User: The target is the peptidase S9 prolyl oligopeptidase catalytic domain-containing protein from Bacillariophycidae.

Target sequence: MVALQAPVSDREGAMQQEGYTENIASAEKMVQDGKGQEMVPRSYFWAPITAKRFVDLFSIGGVDDYFSSDYTDDELAQRLQHVGTHPNLHTALVAFSGSDEYIPSHVDRKLLSKRLVDAMNTLCIKDGNNSKNVAELLYLESGNHNLSKGPTDAKIFVDRISEILNQIN

Starting minibinder: EIKKEKDGDKTRYYYIDEDGKLALYVPNASEEYARKLLELLKLAKEKNISLLIISSAAPGFPLIASYIR

Computed backbone of the complex, before any changes:
Amino acid sequence: MVALQAPVSDREGAMQQEGYTENIASAEKMVQDGKGQEMVPRSYFWAPITAKRFVDLFSIGGVDDYFSSDYTDDELAQRLQHVGTHPNLHTALVAFSGSDEYIPSHVDRKLLSKRLVDAMNTLCIKDGNNSKNVAELLYLESGNHNLSKGPTDAKIFVDRISEILNQIN
Amino acid sequence: EIKKEKDGDKTRYYYIDEDGKLALYVPNASEEYARKLLELLKLAKEKNISLLIISSAAPGFPLIASYIR
Repeated sequence: MVALQAPVSDREGAMQQEGYTENIASAEKMVQDGKGQEMVPRSYFWAPITAKRFVDLFSIGGVDDYFSSDYTDDELAQRLQHVGTHPNLHTALVAFSGSDEYIPSHVDRKLLSKRLVDAMNTLCIKDGNNSKNVAELLYLESGNHNLSKGPTDAKIFVDRISEILNQIN
Repeated sequence: EIKKEKDGDKTRYYYIDEDGKLALYVPNASEEYARKLLELLKLAKEKNISLLIISSAAPGFPLIASYIR
């Protein structure tokens, strides 16, 4: 089982910050120069990160950019459909925070959350007389990124994981 | 043991299991929240279920692709 807490687009969030264009261009040049395993300046990210990892997360079309709203449904499926085909993955719980402070205001959060889950379920394997989606949406309309706005949203997330664990057997 | 990672005034909680695999990586909602998630990891282990709990904003997110594969 996998449980995602507050999946957000790192790229779309970073693109709203001052310095994004300069920082991404610098990291891309480091990768071009064979310095992809070297760290970028700590001002670029809240944790130590290599130039290669920074490009993968934050460039337009980066290989680790899974949740950006400006992708088409086909592009999201190409990036996420492997979730639904994994033979040993029973459930991917997507706990999407509807009041997440890191999601740009122009993004339709409820629609994006559905688009992400649908993309993960694109290739779900049907078992004879049954079809079962692997990805499940838990939309926490009042939820912030950390689920720290009182105890209720965190409790809903914890309780749903417990329920799924009891269903798997 | 659950562990902490500092980011200025923010803290993230993580847990590496006995096989050396990342099983938990979440933002600092509270220590109480992180310990409840650790209880879920223990429950999953008792049921022989692999459980990964992760925030997508974490540097460890590509592990979903590698963990699933």

All structures here are modelled, and the effects on binding are computed from those models rather than measured.

What happens with K10D in the binder's second strand and P62D in a loop?

Advisor: Predicted affinity is about the same, so the starting design remains the template. D10 gives up the hydrogen bond from binder K10 to target Y102. Binder P62 rests against target R53, whereas D62 sits near the like charge of target D64. Both changes look unhelpful, yet together they have little effect.

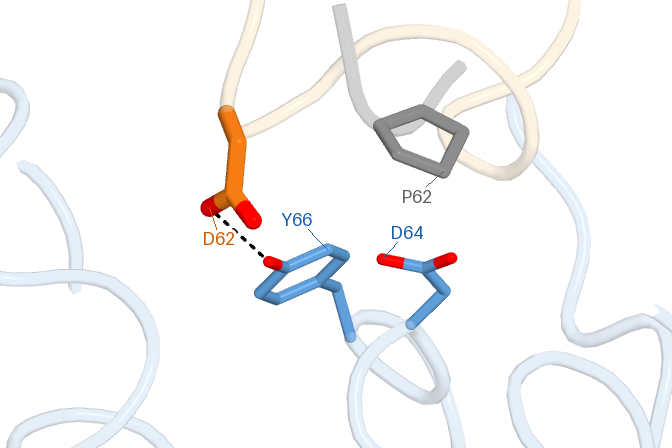
P62D near target D64 and Y66, with the old binder overlaid on the new pose, the old side chain gray, the new one orange and target residues blue. Here and below, any dashes link polar atoms that lie close in one sampled model; a bond that most other predictions lack is treated as absent in the text.

User: What about the loop substitutions I49W and P62K?

Advisor: This variant is predicted to bind worse. Binder W49 keeps the contact with target I168 but trades L165 for H90, and K62 leaves target R53 for a salt bridge with D64. Hydrogen bonds to target Y102 and N166 disappear. The bulky tryptophan may fit poorly, though its effect is not isolated.

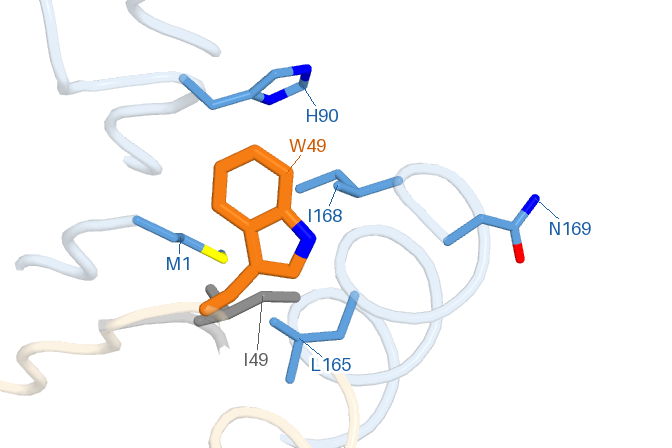
I49W among target M1, H90, L165, I168 and N169.

User: How do R12D, A29K and L37F fare?

Advisor: They bring a large predicted loss. In the binder's second strand, D12 drops the arginine's contact with target W46, while loop residue K29 still meets target N146. F37, in the helix, presses on target F157 and V158, which leucine only grazes. Binder Y33 stops packing against target Q5 and F157, so the new ring may be crowding its neighbour.

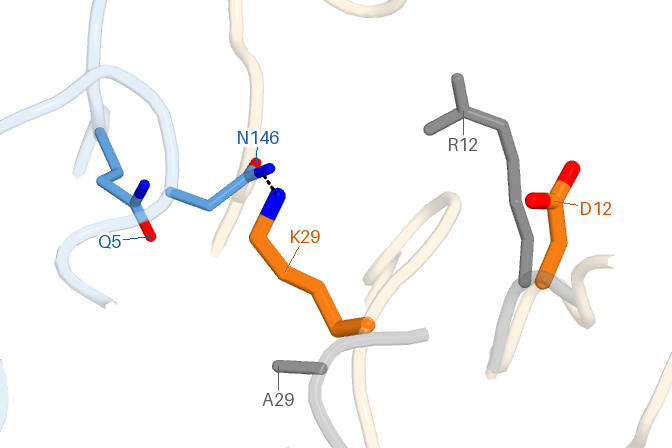
A29K and R12D with target Q5 and N146, the old binder overlaid on the new pose.

User: And L40Y in the helix, with R69Y at the C-terminus?

Advisor: Predicted affinity is far lower, and the binder cannot be placed reliably. In the template, L40 nestles against target V158, I161 and S162, while R69 only brushes target H86. Tyrosine may be too large for the leucine's site, but there are no dependable new contacts to confirm that.

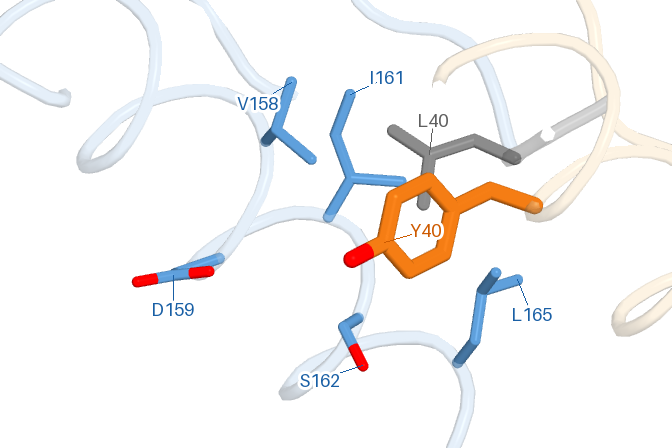
L40Y beside target V158, D159, I161, S162 and L165.

User: What do I53F and I54L do in the fourth strand?

Advisor: The calculation strongly disfavors them. Binder I53 lies against target A3, F157 and I161; F53 keeps only F157 of these and reaches Q5. Binder L54 retains the backbone hydrogen bonds to target A3 and Q5 and adds contact with L4. The strands still pair, so the cost may come from poorer packing at 53, or from losing beta-branched residues, which suit strands.

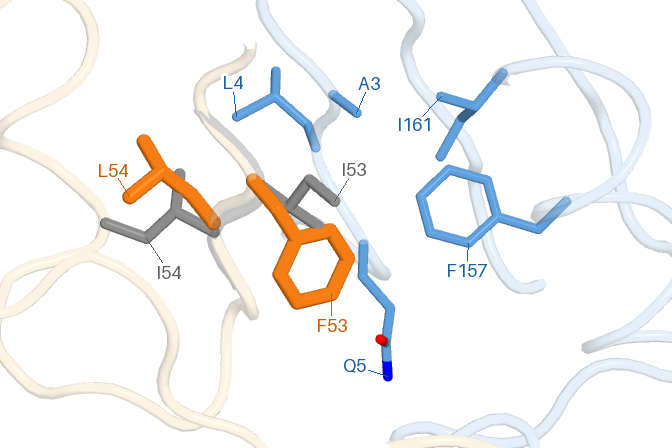
I53F and I54L with target A3, L4, Q5, F157 and I161.

User: What is the result of Y33I, A44F and P62G?

Advisor: It is a large predicted loss, with no trustworthy binding pose. In the template's helix, Y33 hydrogen-bonds to target Q5 and covers A154, F157 and V158, while the small A44 meets target L165. Isoleucine cannot supply that hydrogen bond, phenylalanine needs much more room, and glycine may loosen the loop that touches target R53. Any of these could contribute.

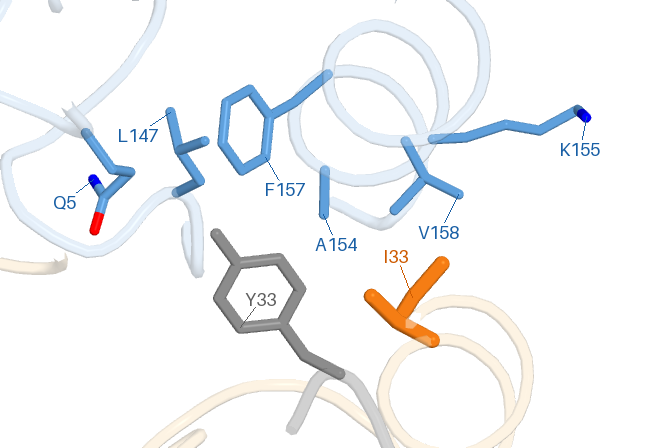
Y33I with target Q5, L147, A154, K155, F157 and V158.

User: How about L37R, I53N and I68V?

Advisor: Predicted affinity is lower, and the binder shifts. Its R37 gains a hydrogen bond to target Q5, but N53 only skims target A3 and I161. Near the binder's tail, V68 loses the isoleucine's packing with target V83, H86 and L89 and its backbone bond to H86. The new polar contact seems a poor exchange for that nonpolar packing.

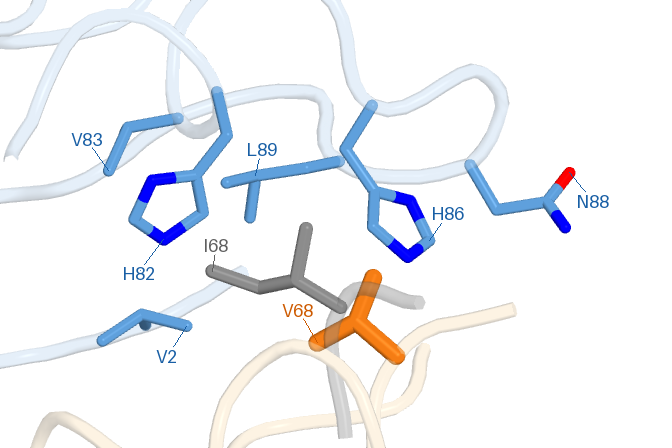
I68V near target V2, H82, V83, H86, N88 and L89.

User: What comes of D7N, I49R and S55Y?

Advisor: They are predicted to be tolerated, with no clear gain, so the template stays. Binder R49 leaves target L165, touches I168 and N169, and hydrogen-bonds to the I168 backbone. Binder Y55 replaces serine's bond to the target Q5 backbone with packing on Q5 and H145 and a bond to N146. The pose moves, and binder N7 and R12 are out of contact with target W46. Gains and losses may cancel.

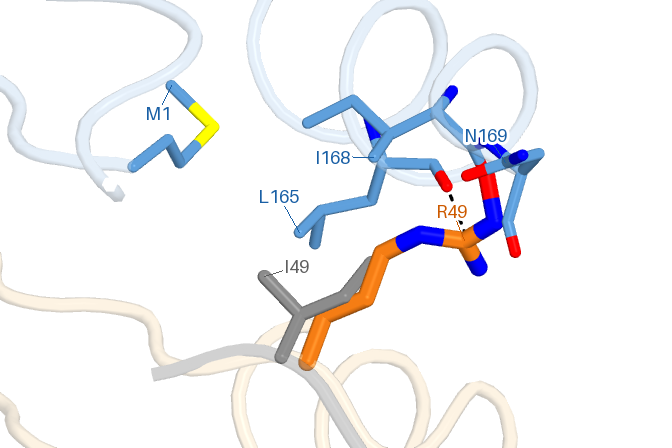
I49R beside target M1, L165, I168 and N169.

User: And D7I, K47R and I54T?

Advisor: This variant is predicted to bind better and becomes the template. In the first strand, I7 loses the aspartate's contact with target W46. At the helix end, R47 touches target N166 but lacks the lysine's hydrogen bond there and its contact with L165. T54, still beta-branched, preserves the backbone pairing with target A3 and Q5. These contacts do not explain the gain.

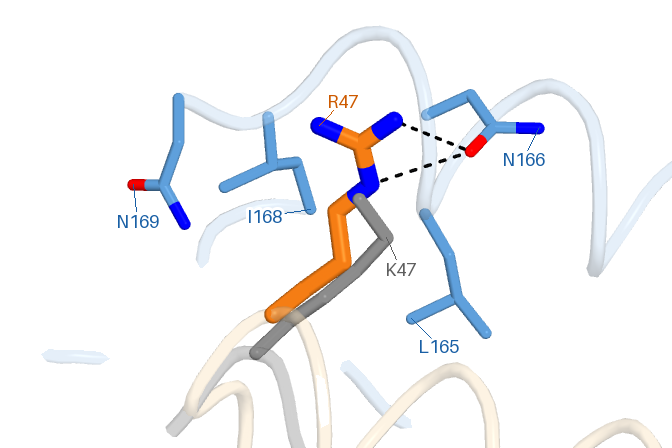
K47R with target L165, N166, I168 and N169.

User: On that template, what do I53Y and F61L do?

Advisor: They are predicted to be damaging. Binder Y53 hydrogen-bonds to target Q5 and keeps F157, but loses A3 and I161, as phenylalanine does. Loop residue F61 has no stable contact in this template, and L61 makes only glancing ones. The binder shifts, parting its L43 and R47 from target L165 and N166, which suggests that a ring at 53 seats it poorly.

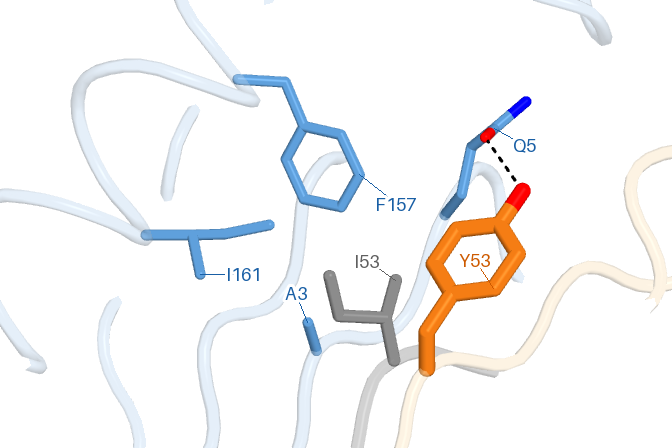
I53Y among target A3, Q5, F157 and I161.

User: What about L52E in the fourth strand and A58K in the following loop?

Advisor: Predicted affinity is higher, and both enter the template. Binder E52 keeps the leucine's backbone hydrogen bonds with target M1 and A3. Where A58 has no lasting partner, K58 lies against target D64 and Y66 and forms a salt bridge with D64, despite the positive target R53 nearby. That charge pairing is a plausible source of the gain, although E52 may share in it.

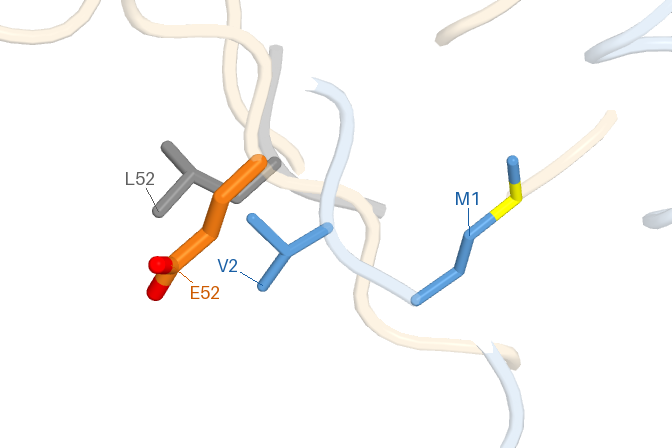
L52E next to target M1 and V2.

User: How do K36E, I49A and I64R compare with that?

Advisor: They give a predicted gain and are carried forward. Helix residue E36 touches target V158 as lysine does, A49 keeps target I168 but releases L165, and R64, in the fifth strand, loses the isoleucine's contact with target Q5. Binder R47 now hydrogen-bonds to the backbone of target N166 and N169. A smaller residue at 49 may let the arginine settle at the end of the target helix, where free carbonyls suit it.

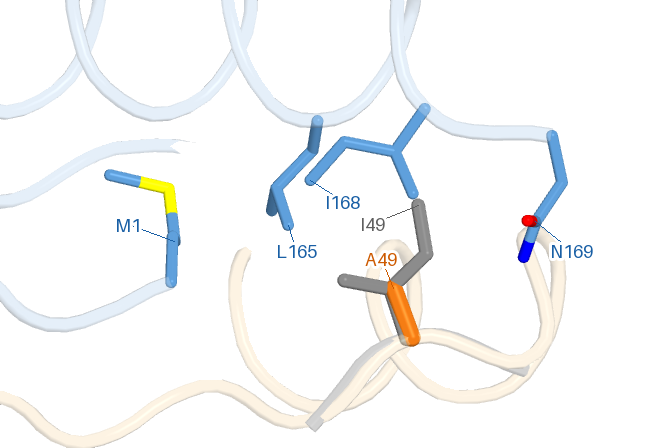
I49A with target M1, L165, I168 and N169.

User: What happens with N28F, L51E and F61W?

Advisor: The variant is predicted to bind far worse, and its pose is uncertain. In the template's fourth strand, L51 sits against target M1 and I161, while loop residues N28 and F61 contribute little or no contact. Burying a carboxylate in the leucine's nonpolar site is a likely cost, though the two new rings cannot be excluded.

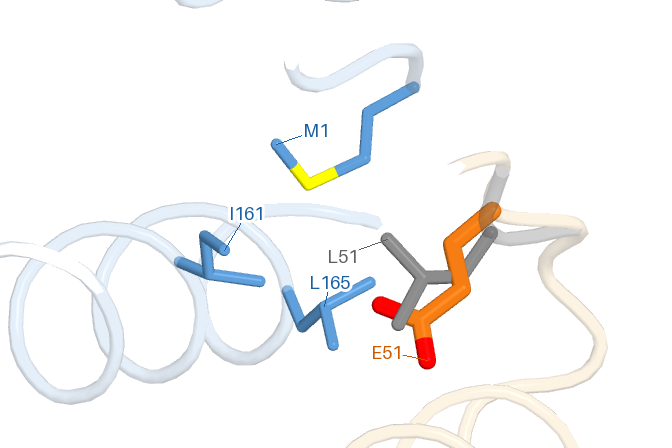
L51E near target M1, I161 and L165.

User: And K10I with K21N?

Advisor: Predicted affinity is essentially unchanged, and the template is kept. Binder positions 10, in a strand, and 21, in a loop, make no persistent contact before or after, which probably explains the indifference. Binder L51 picks up target L165 without evident benefit.

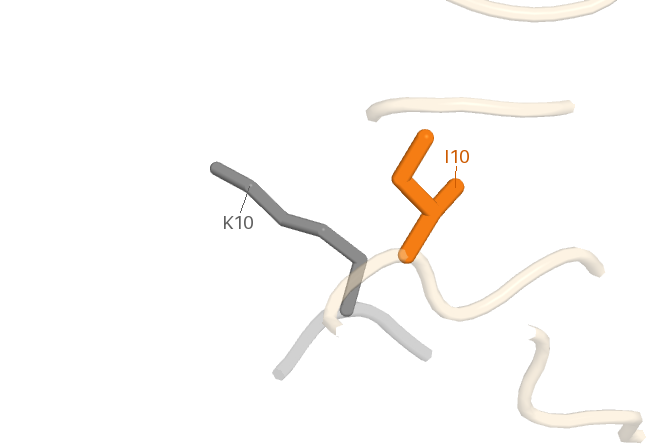
K10I, with no target residue close enough to be drawn.

User: What do T54D and A57Y give?

Advisor: They give a large predicted loss. Binder D54 still pairs with target A3 and Q5 and touches L4, while loop position 57 engages nothing steadily as either residue. However, the pose moves: binder I53 leaves target I161, and S55 and R47 lose bonds to the backbone of target Q5 and N169, respectively. Aspartate is a poor strand former, and tyrosine may distort the loop.

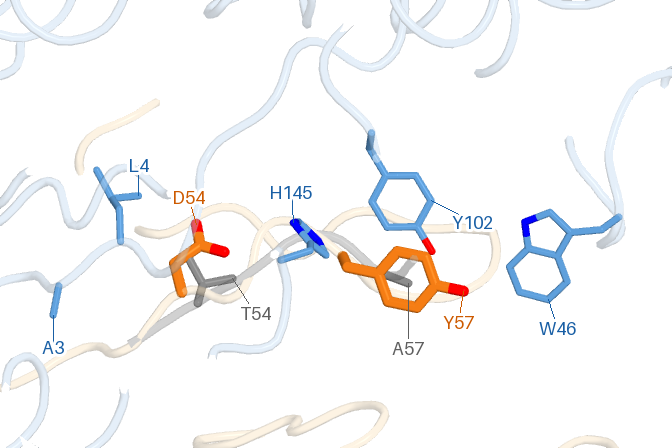
T54D and A57Y with target A3, L4, W46, Y102 and H145.

User: What if A57Y comes with Y25E and S50D?

Advisor: That combination is also strongly disfavored by the calculation. Binder D50 keeps the serine's backbone bond to target M1, and neither 25, in the third strand, nor 57 has a stable target contact before or after. The binder shifts, again losing the I53 packing on target I161 and the S55 bond to target Q5. K58 also loses the salt bridge it makes in this template with target D10. The shared A57Y is a suspect, but it never appears alone.

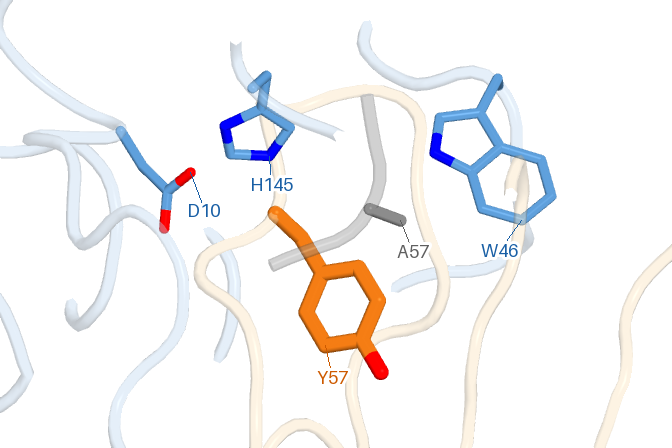
A57Y with target D10, W46 and H145.

User: How do L37Q, E52K and A57L turn out?

Advisor: Predicted affinity is much lower. Binder position 37 swaps a faint contact with target V158 for one with Q5, K52 retains the backbone pairing, and L57 finds no steady partner. In the altered pose, S55 loses its bond to target Q5, and K58 loses its links to target D10 and Y102. This again hints that bulk at 57 disturbs the loop, though the charge reversal at 52 or polarity at 37 may matter.

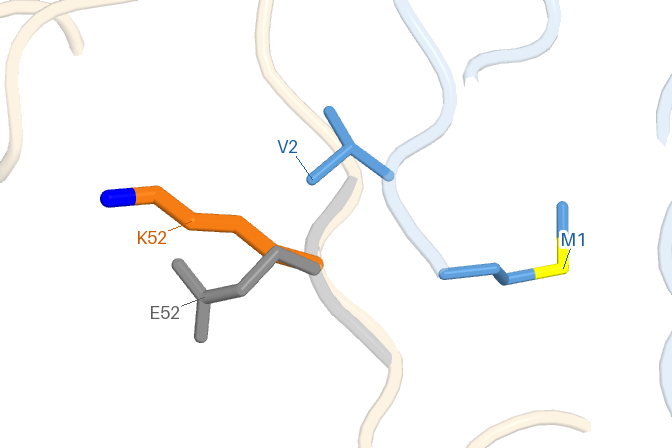
E52K beside target M1 and V2.

User: What about L37Y, L43F and L63Y?

Advisor: They are predicted to be severely damaging, and no reliable pose emerges. The template's L43 rests on target S162 and L165, whereas L37 and the fifth-strand L63 scarcely reach the target. Aromatic replacements could overfill the interface or upset the binder's own packing.

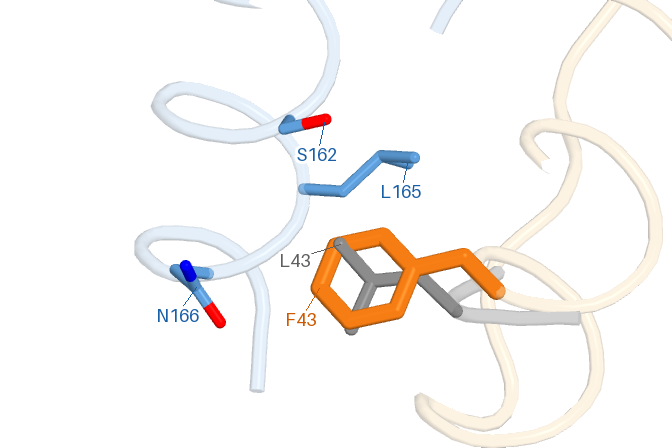
L43F with target S162, L165 and N166.

User: And S50T, I53T and L63R?

Advisor: This variant is predicted to bind much worse. Binder T50 holds the backbone bond to target M1, and R63 has no stable contact. T53 gives up the isoleucine's packing against target F157 and I161 and only grazes A3. The binder moves, losing hydrogen bonds to target Q5 and N169. Threonine keeps the branching but appears too small and polar for this site.

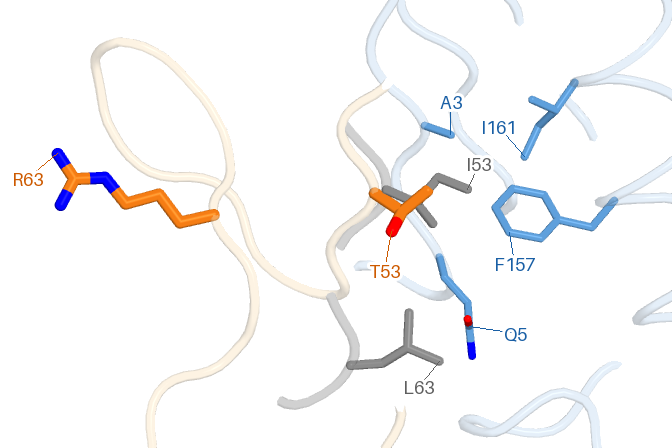
I53T and L63R with target A3, Q5, F157 and I161.

User: Which design is best overall?

Advisor: It is the template carrying D7I, K36E, K47R, I49A, L52E, I54T, A58K and I64R. It is predicted to bind far better than the start, and its interface is modelled with confidence.

Final sequence: EIKKEKIGDKTRYYYIDEDGKLALYVPNASEEYARELLELLKLAKERNASLEITSSAKPGFPLRASYIR

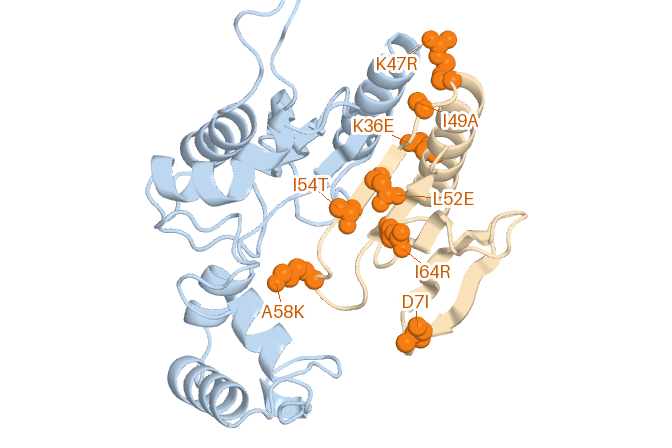
The whole final complex, with the target pale blue, the binder pale orange and side chains that differ from the start as orange spheres.

User: What does this target want from a binder?

Advisor: The predictions favor a strand that pairs with the target's N-terminus, through backbone bonds from binder 50, 52 and 54 to target M1, A3 and Q5. They also favor aliphatic side chains against the target's C-terminal helix: binder L51 and I53 on target I161, with I53 also on F157, and binder L40, L43 and a small A44 along target V158, S162 and L165. Beta-branched residues appear to suit position 54.

Polar contacts border that core in the best model. Binder Y33 and S55 hydrogen-bond to target Q5, R47 bonds to the target's terminal backbone with a small A49 nearby, and K58 pairs with the acidic target D10 while touching Y102 and H145.

The calculation disfavors variants with aromatic or polar residues at binder 53, a negative charge at 51 or 54, rings at 40, 43 or 44, replacements of L37, or bulk at 57. Binder positions 10 and 21 seem permissive. Because every variant combines substitutions, these preferences for single positions remain inferences.